# Fitting a helical minibinder to a bacterial N-acetyltransferase domain

How does a small helical protein hold on to a surface where oily side chains lie among charged groups and exposed backbone? Burying nonpolar atoms is favorable, but each polar group taken out of water needs a new partner. This is the problem posed by the target, a bacterial N-acetyltransferase domain-containing protein, at a site formed mostly by loops and helices.

Target sequence: MKEFRQLTVEDTAEYHKVLIDGYAAIKDFPITFDAIDFTEEESKEWIETYPVYGLYIDGQLVSSITFCMPWVKYSTPDKFPHIAHFVTAPAFKGKGYARETLGYAEELLKTQFKTPAVTLGTAKEHPWLPKMYESFGFKAYDQVHFRGKQHTTVLFKKDLI

Starting minibinder, 63 residues: GLSEEDKNHIKKNWKSFLKVLKKASPQAERLLKKAYKKEGFSDTVFAEIDWLIENLGIKKKDF

Folding the sequences together gives this model.
Amino acid sequence: MKEFRQLTVEDTAEYHKVLIDGYAAIKDFPITFDAIDFTEEESKEWIETYPVYGLYIDGQLVSSITFCMPWVKYSTPDKFPHIAHFVTAPAFKGKGYARETLGYAEELLKTQFKTPAVTLGTAKEHPWLPKMYESFGFKAYDQVHFRGKQHTTVLFKKDLI
Amino acid sequence: GLSEEDKNHIKKNWKSFLKVLKKASPQAERLLKKAYKKEGFSDTVFAEIDWLIENLGIKKKDF
Repeated sequence: MKEFRQLTVEDTAEYHKVLIDGYAAIKDFPITFDAIDFTEEESKEWIETYPVYGLYIDGQLVSSITFCMPWVKYSTPDKFPHIAHFVTAPAFKGKGYARETLGYAEELLKTQFKTPAVTLGTAKEHPWLPKMYESFGFKAYDQVHFRGKQHTTVLFKKDLI
Repeated sequence: GLSEEDKNHIKKNWKSFLKVLKKASPQAERLLKKAYKKEGFSDTVFAEIDWLIENLGIKKKDF
């Protein structure tokens, strides 16, 4: 049974495991993602602060996506919802679930929030993430090197309407 | 942005606003109610309301 739904704090432990395990391979690259070192309490605070959604298959969280909405001051570089913590559990990688989760997220943003576009950022130096987002229909529009990061962030945008 | 008059209208008509919002977008109404429960009518909550009004096409006369 497949379900795309918003997470609550009751989902914290499962979300935390997916987040940490899904980002574990990033440690092998010169890339600084803050979520790599999240504590379970930080994961709970994240769910309390931002709209966090997940694809569930037979009651198990497979992939998660967060919207940093544009009304939260300093949360996004643009006026559009910004995707963060887009992660798939390792046991479910390579099966198209990231693309499927993004499809649900885009439909929700388009129909429930009527937003004309969505943005995200990823590491330029990551061996395949920039190409993956291009294959999902995102277009790079800027690059920024944030203080304290090992990597350059590529900013991507996808029109939804 | 929302003027002080707009903010006062929203506060006065809060239940009606939420009803209109729920009809337009159940997910947006759920998110706004969560934020309101935590913060009340904070600057952030009004920024959310302003964005939703613009994007969902909610009119002052609707609530």

Nothing here was measured; the structures and outcomes alike are computed predictions. Each step makes one or two edits to the binder and is compared with the template, meaning the best design up to that point.

## The helix faces opposite target Trp71 and Phe113

Step 1. What happens to binding when the binder carries Leu31→Tyr/Trp51→Arg?

Result: Predicted binding deteriorates sharply. In the template, Leu31 on binder helix 2 rests against target Pro51 and Phe113, while Trp51 on helix 3 meets target Pro70, Trp71, Phe113 and Thr115. The variant cannot be placed reliably on the target. A hydroxyl and a positive charge probably suit this largely nonpolar patch poorly, though their effects cannot be separated. Neither edit is kept.

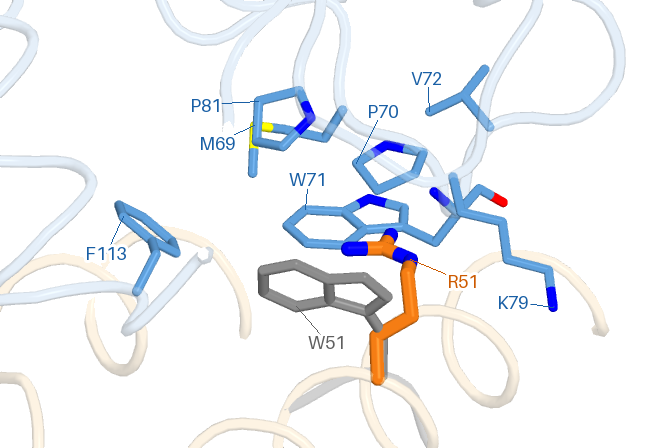
Trp51→Arg, with the old side chain in gray, the new one in orange, and target residues including Pro70, Trp71 and Phe113 in blue. These views use one predicted model apiece and draw its polar contacts as dashes; the text follows the consensus of the predictions, so the two can differ.

Step 2. Judge the Ala28→Phe/Ala47→Ile variant: does predicted binding drop?

Result: Yes, steeply, so the template stands. Binder Ala28 on helix 2 sits against target Phe113, and Ala47 on helix 3 only grazes target Trp71. With both enlarged, no dependable complex emerges. One or both positions may lack room for the extra bulk.

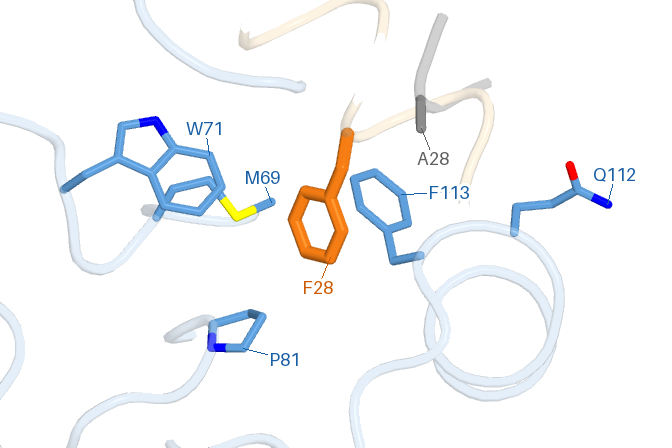
Ala28→Phe, with target Trp71, Gln112 and Phe113.

Step 3. If Trp51→Ser were made, would you expect a stronger or weaker binder?

Result: Much weaker, by prediction, and the edit is dropped. The variant has no clear docking position. Serine is small and polar, so it presumably leaves bare the surface that tryptophan covers around target Pro70, Trp71 and Phe113.

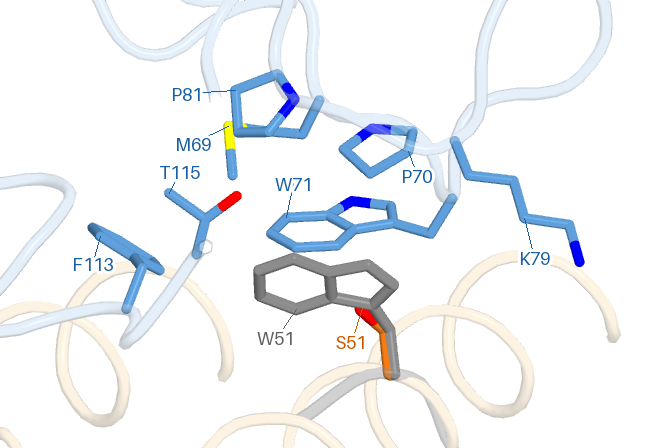
Trp51→Ser among target Pro70, Trp71, Phe113 and Thr115.

Step 4. What happens to binding with Trp51→Leu?

Result: Modelled binding falls a long way, and tryptophan stays. Leucine is hydrophobic, yet it too yields no trustworthy placement. This suggests that oiliness alone is insufficient, and that reaching from the target's Trp71 loop to its Phe113 takes a broad, flat ring.

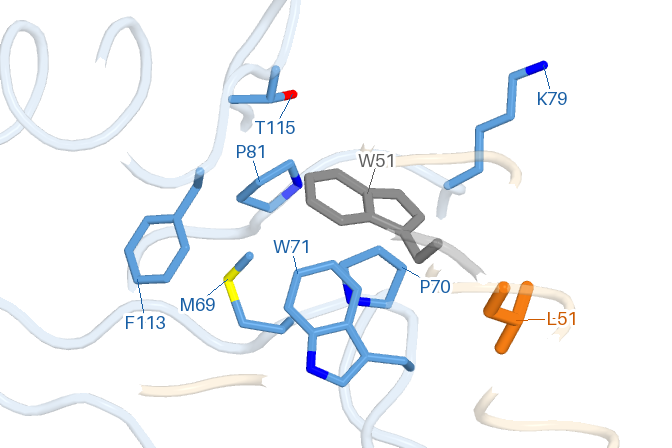
Trp51→Leu among target Met69, Pro70, Trp71 and Phe113.

Step 5. Judge the Gln27→Val variant: does predicted binding drop?

Result: No, it climbs greatly, and this variant becomes the template. Gln27 on binder helix 2 hydrogen-bonds to target Tyr53 and lies against target Gln112. Valine gives up the Tyr53 bond, keeps both the packing and a backbone hydrogen bond with Gln112, and also reaches target Phe113. Elsewhere, binder Arg30 now bonds to Tyr53, and binder Trp51 to the backbone of target Lys79. The gain plausibly comes from covering more of Phe113 while Tyr53 still has a polar partner.

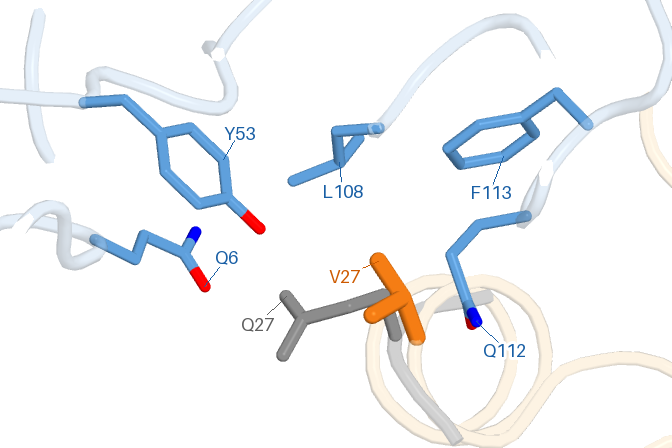
Gln27→Val, with target Tyr53, Gln112 and Phe113.

Step 6. Would Leu31→Trp/Trp51→Val make a stronger or weaker binder?

Result: Far weaker in the prediction, so neither edit is kept. Binder Leu31 and Trp51 both touch target Phe113 in the template, and moving the large ring from helix 3 to helix 2 leaves no reliable complex. Given steps 3 and 4, losing Trp51 may be enough to explain this, and a tryptophan at position 31 does not rescue it.

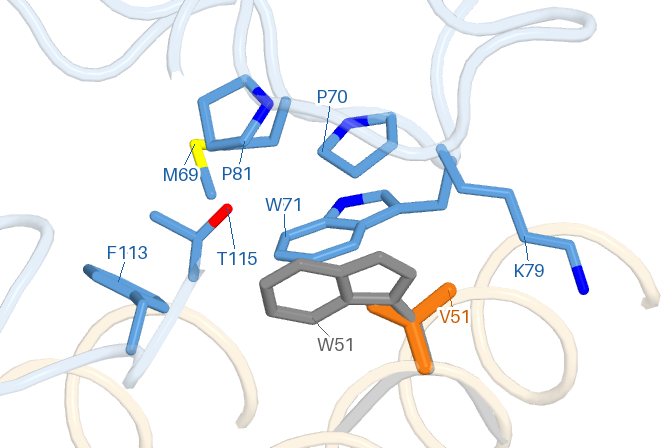
Trp51→Val, with target Pro70, Trp71, Lys79 and Phe113.

## The flanks near target Tyr53 and Lys114

Step 7. What happens to binding when the binder carries Arg30→Lys?

Result: Predicted binding stays about level, and the template keeps arginine. Arg30 on helix 2 hydrogen-bonds to target Gln6 and Tyr53, whereas lysine merely brushes Gln6. Those bonds appear to add little, perhaps because water can serve the same groups nearly as well.

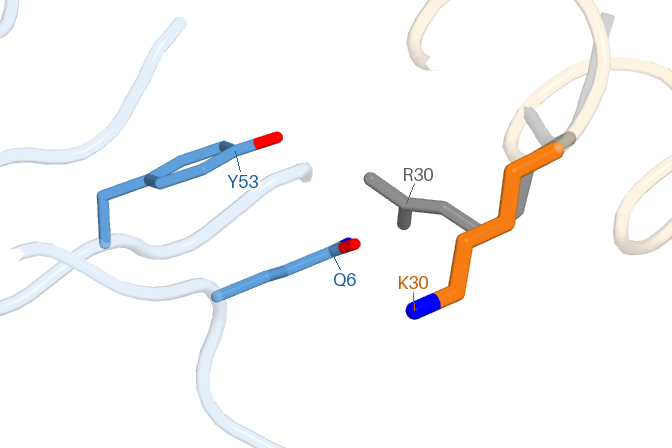
Arg30→Lys, with target Gln6 and Tyr53.

Step 8. Judge the Asn55→Tyr variant: does predicted binding drop?

Result: Yes, heavily, and the edit is set aside. Asn55 on binder helix 3 lies lightly along the target from Phe113 to Pro116, and the tyrosine variant finds no convincing placement. A lightly touching residue can still have little space around it, and the ring may crowd the target's backbone.

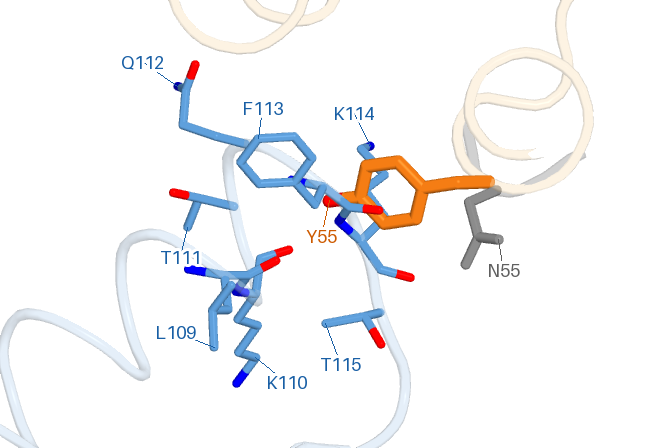
Asn55→Tyr, with target Gln112, Phe113, Lys114 and Thr115.

Step 9. With Ser25→Leu/Asn55→Val, would you expect a stronger or weaker binder?

Result: Much weaker, as modelled, leaving the template unchanged. Ser25, in the binder loop before helix 2, hydrogen-bonds to both the backbone and side chain of target Gln112, while Asn55 skims target Lys114 and its neighbors. The variant's position on the target is uncertain. Neither new side chain can form hydrogen bonds, a likely cost, but the pair does not reveal which edit matters more.

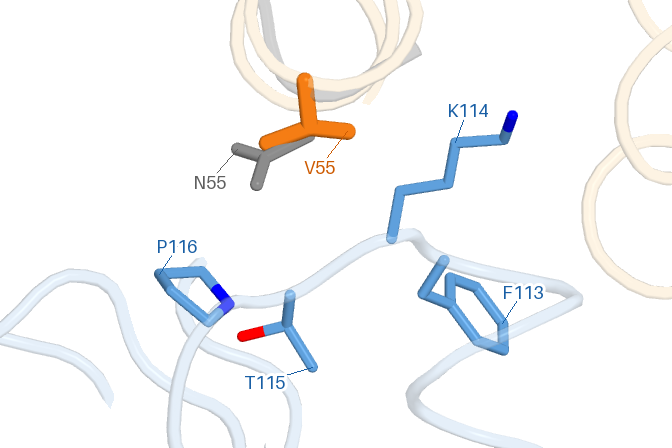
Asn55→Val, with target Phe113, Lys114, Thr115 and Pro116.

## Around target Trp71 and the Gln112 to Lys114 stretch

Step 10. What happens to binding with Ala35→His?

Result: Predicted binding improves, and His35 joins the template. Alanine at this helix 2 position has no lasting contact with the target, while histidine just reaches target Trp71. So light a touch does not clearly explain the gain. Binder Arg30 also loses its bonds to target Gln6 and Tyr53, further evidence that they are dispensable.

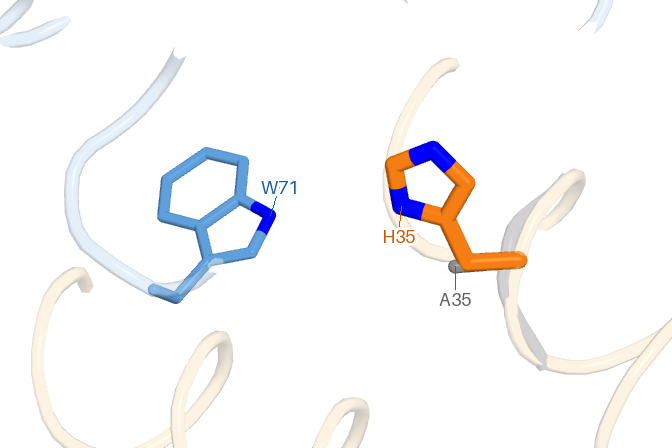
Ala35→His, with target Trp71.

Step 11. Judge the Leu31→Tyr/Glu48→Met variant: does predicted binding drop?

Result: Yes, by a wide margin, and both edits are discarded. Binder Leu31 nestles against target Pro51, Trp71 and Phe113. Tyrosine keeps Pro51 and gains a hydrogen bond to target Gln6, but loses both aromatic partners. On helix 3, Met48 leans on Trp71 as glutamate does, while binder Leu52 comes away from Phe113. Poorer coverage of the target's rings is the likely cause, though neither edit is tested alone.

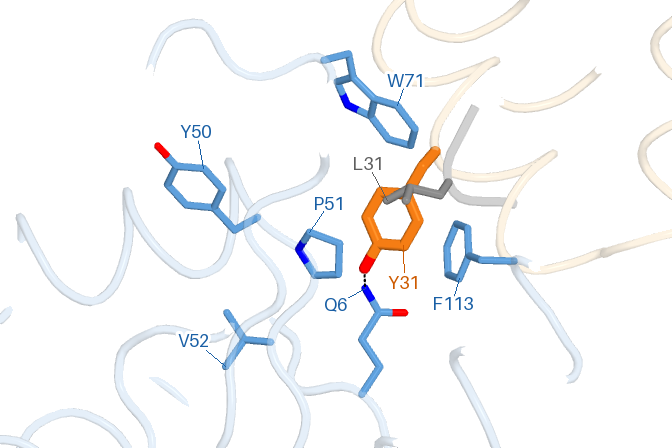
Leu31→Tyr, with target Gln6, Pro51, Trp71 and Phe113.

Step 12. If Asn55→Trp were made, would the binder be stronger or weaker?

Result: It is predicted to be far weaker, so asparagine remains. Its light contacts with target Phe113 through Pro116 give way to a complex that cannot be modelled with confidence. Together with step 8, this suggests that large rings do not fit here.

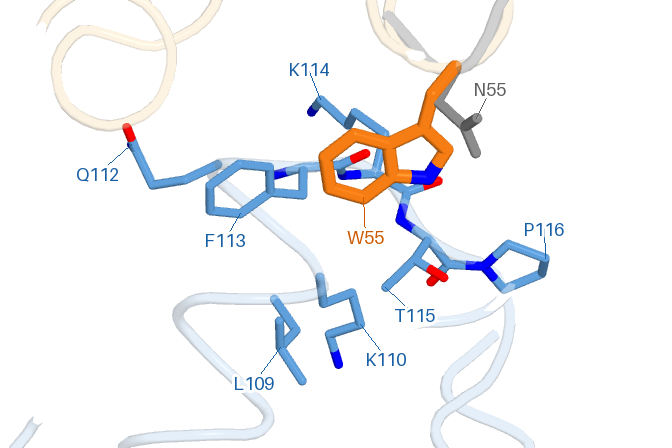
Asn55→Trp, with target Phe113, Lys114, Thr115 and Pro116.

Step 13. What happens to binding when the binder carries Leu56→Phe?

Result: Computed binding deteriorates, and leucine is retained. Either side chain at this helix 3 position lies against target Phe113 and Lys114. With phenylalanine, binder Asn55 gains hydrogen bonds to the backbone of both, but binder Leu52 loses its contact with Phe113. The ring may disturb neighboring packing by more than the new bonds repay.

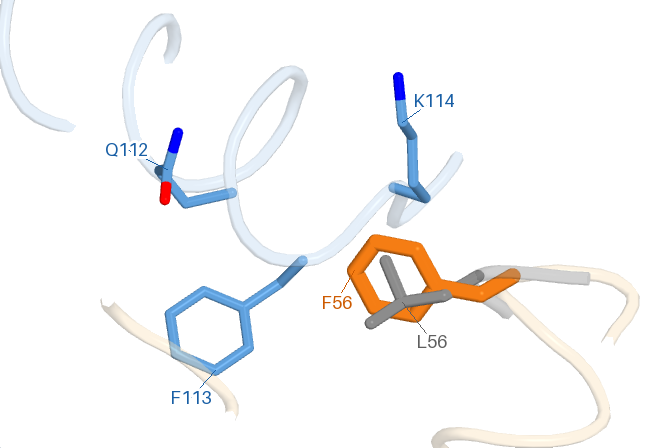
Leu56→Phe, with target Gln112, Phe113 and Lys114.

Step 14. Judge the Pro26→Asp variant: does predicted binding drop?

Result: Yes, severely, and the template is unchanged. Binder Pro26 only grazes target Gln112, yet the aspartate variant has no dependable docking position. The contacts do not explain this. Proline's rigidity at the start of helix 2 may help to position its neighbors Ser25 and Val27.

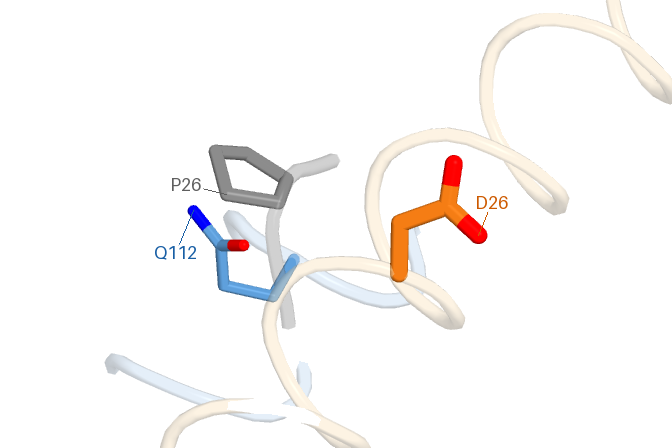
Pro26→Asp, with target Gln112.

## Along binder helices 2 and 3 and the adjoining loop

Step 15. Would Glu29→Tyr/Ile53→Met make a stronger or weaker binder?

Result: Stronger, by prediction, and both edits enter the template. Neither position 29 on helix 2 nor position 53 on helix 3 makes a consistent contact with the target, before or after. An effect on the binder's own fold is possible, but the contacts offer no explanation, and neither edit can take the credit alone.

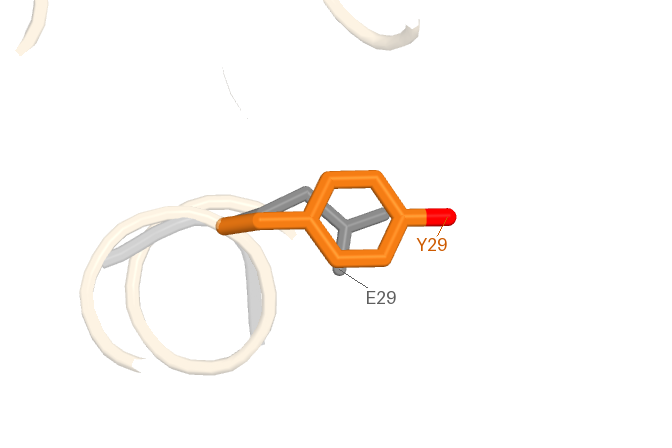
Glu29→Tyr, with no target residue near enough to be drawn.

Step 16. What happens to binding with Thr44→Ser/Trp51→Phe?

Result: Predicted binding declines, and the pair is not kept. Threonine and serine at position 44 on helix 3 both just brush target Trp71. Phe51 retains tryptophan's contacts with target Met69, Pro70, Trp71 and Phe113, but loses Pro81 and Thr115 and, having no ring NH, the bond to the Lys79 backbone. Binder Lys34 also loses its bond to the backbone of target Glu48. In return, binder Ala47 settles against Trp71 and binder Asn55 bonds to the Phe113 backbone. The smaller ring seems to do only part of tryptophan's job, although the serine may share in the decline.

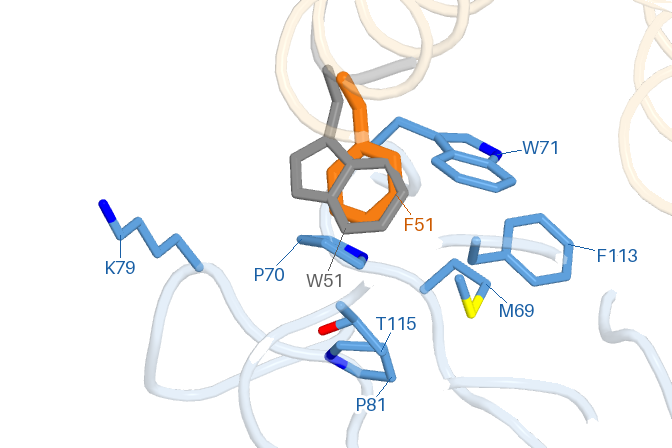
Trp51→Phe among target Trp71, Lys79, Pro81, Phe113 and Thr115.

Step 17. Judge the Ser25→Asn/Glu48→Phe variant: does predicted binding drop?

Result: Yes, sharply, so the template stands. Binder Ser25 bonds to target Gln112 and binder Glu48 rests on target Trp71, but the variant cannot be placed with any certainty. Asparagine is polar, yet like leucine in step 9 it may be too large for serine's niche. The new ring at position 48 could equally be responsible.

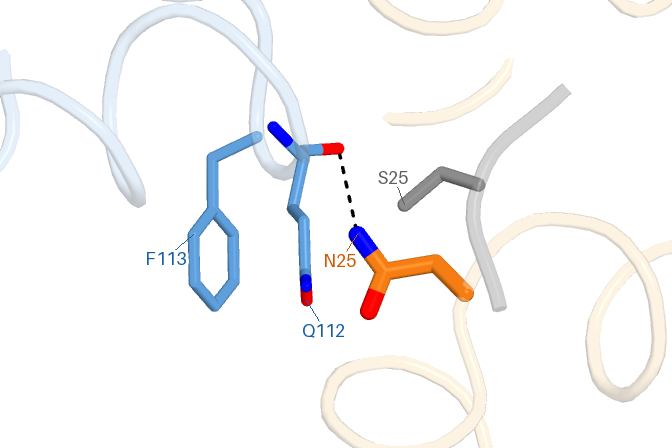
Ser25→Asn, with target Gln112 and Phe113.

## The interface as a whole

The best design is the template from step 15, carrying Gln27→Val/Glu29→Tyr/Ala35→His/Ile53→Met. It is predicted to bind far better than the start, and its interface is modelled with confidence.

Final sequence: GLSEEDKNHIKKNWKSFLKVLKKASPVAYRLLKKHYKKEGFSDTVFAEIDWLMENLGIKKKDF

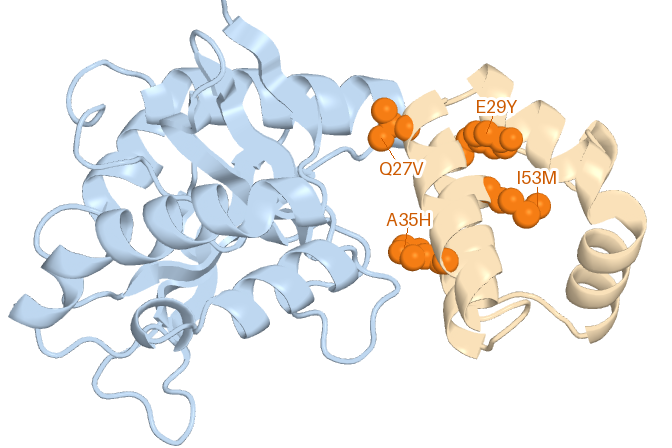
The whole final complex, with the target in pale blue, the binder in pale orange and the side chains that differ from the start as orange spheres.

What does this target want from a binder? The predictions favor a close nonpolar fit around target Phe113, supplied by binder Val27, Ala28, Leu31, Trp51, Leu52 and Leu56. Tryptophan does best of the residues tried at position 51, where it spans the target's Trp71 loop, Pro81 and Phe113 and bonds to the Lys79 backbone. Around it, modestly sized aliphatic side chains are favored, most clearly valine at 27 and leucine at 56. Support for Ala28 and Leu31 comes only from paired edits.

At the edges, the predictions favor small polar residues: binder Asn55 against the backbone of target Lys114 and, again on paired evidence, binder Ser25 against target Gln112. They also favor Pro26, His35 and the Tyr29/Met53 pair in the binder, despite little or no contact with the target. They argue against shrinking Trp51, placing large rings at positions 55 or 56, and giving up packing on target Phe113 in exchange for peripheral hydrogen bonds.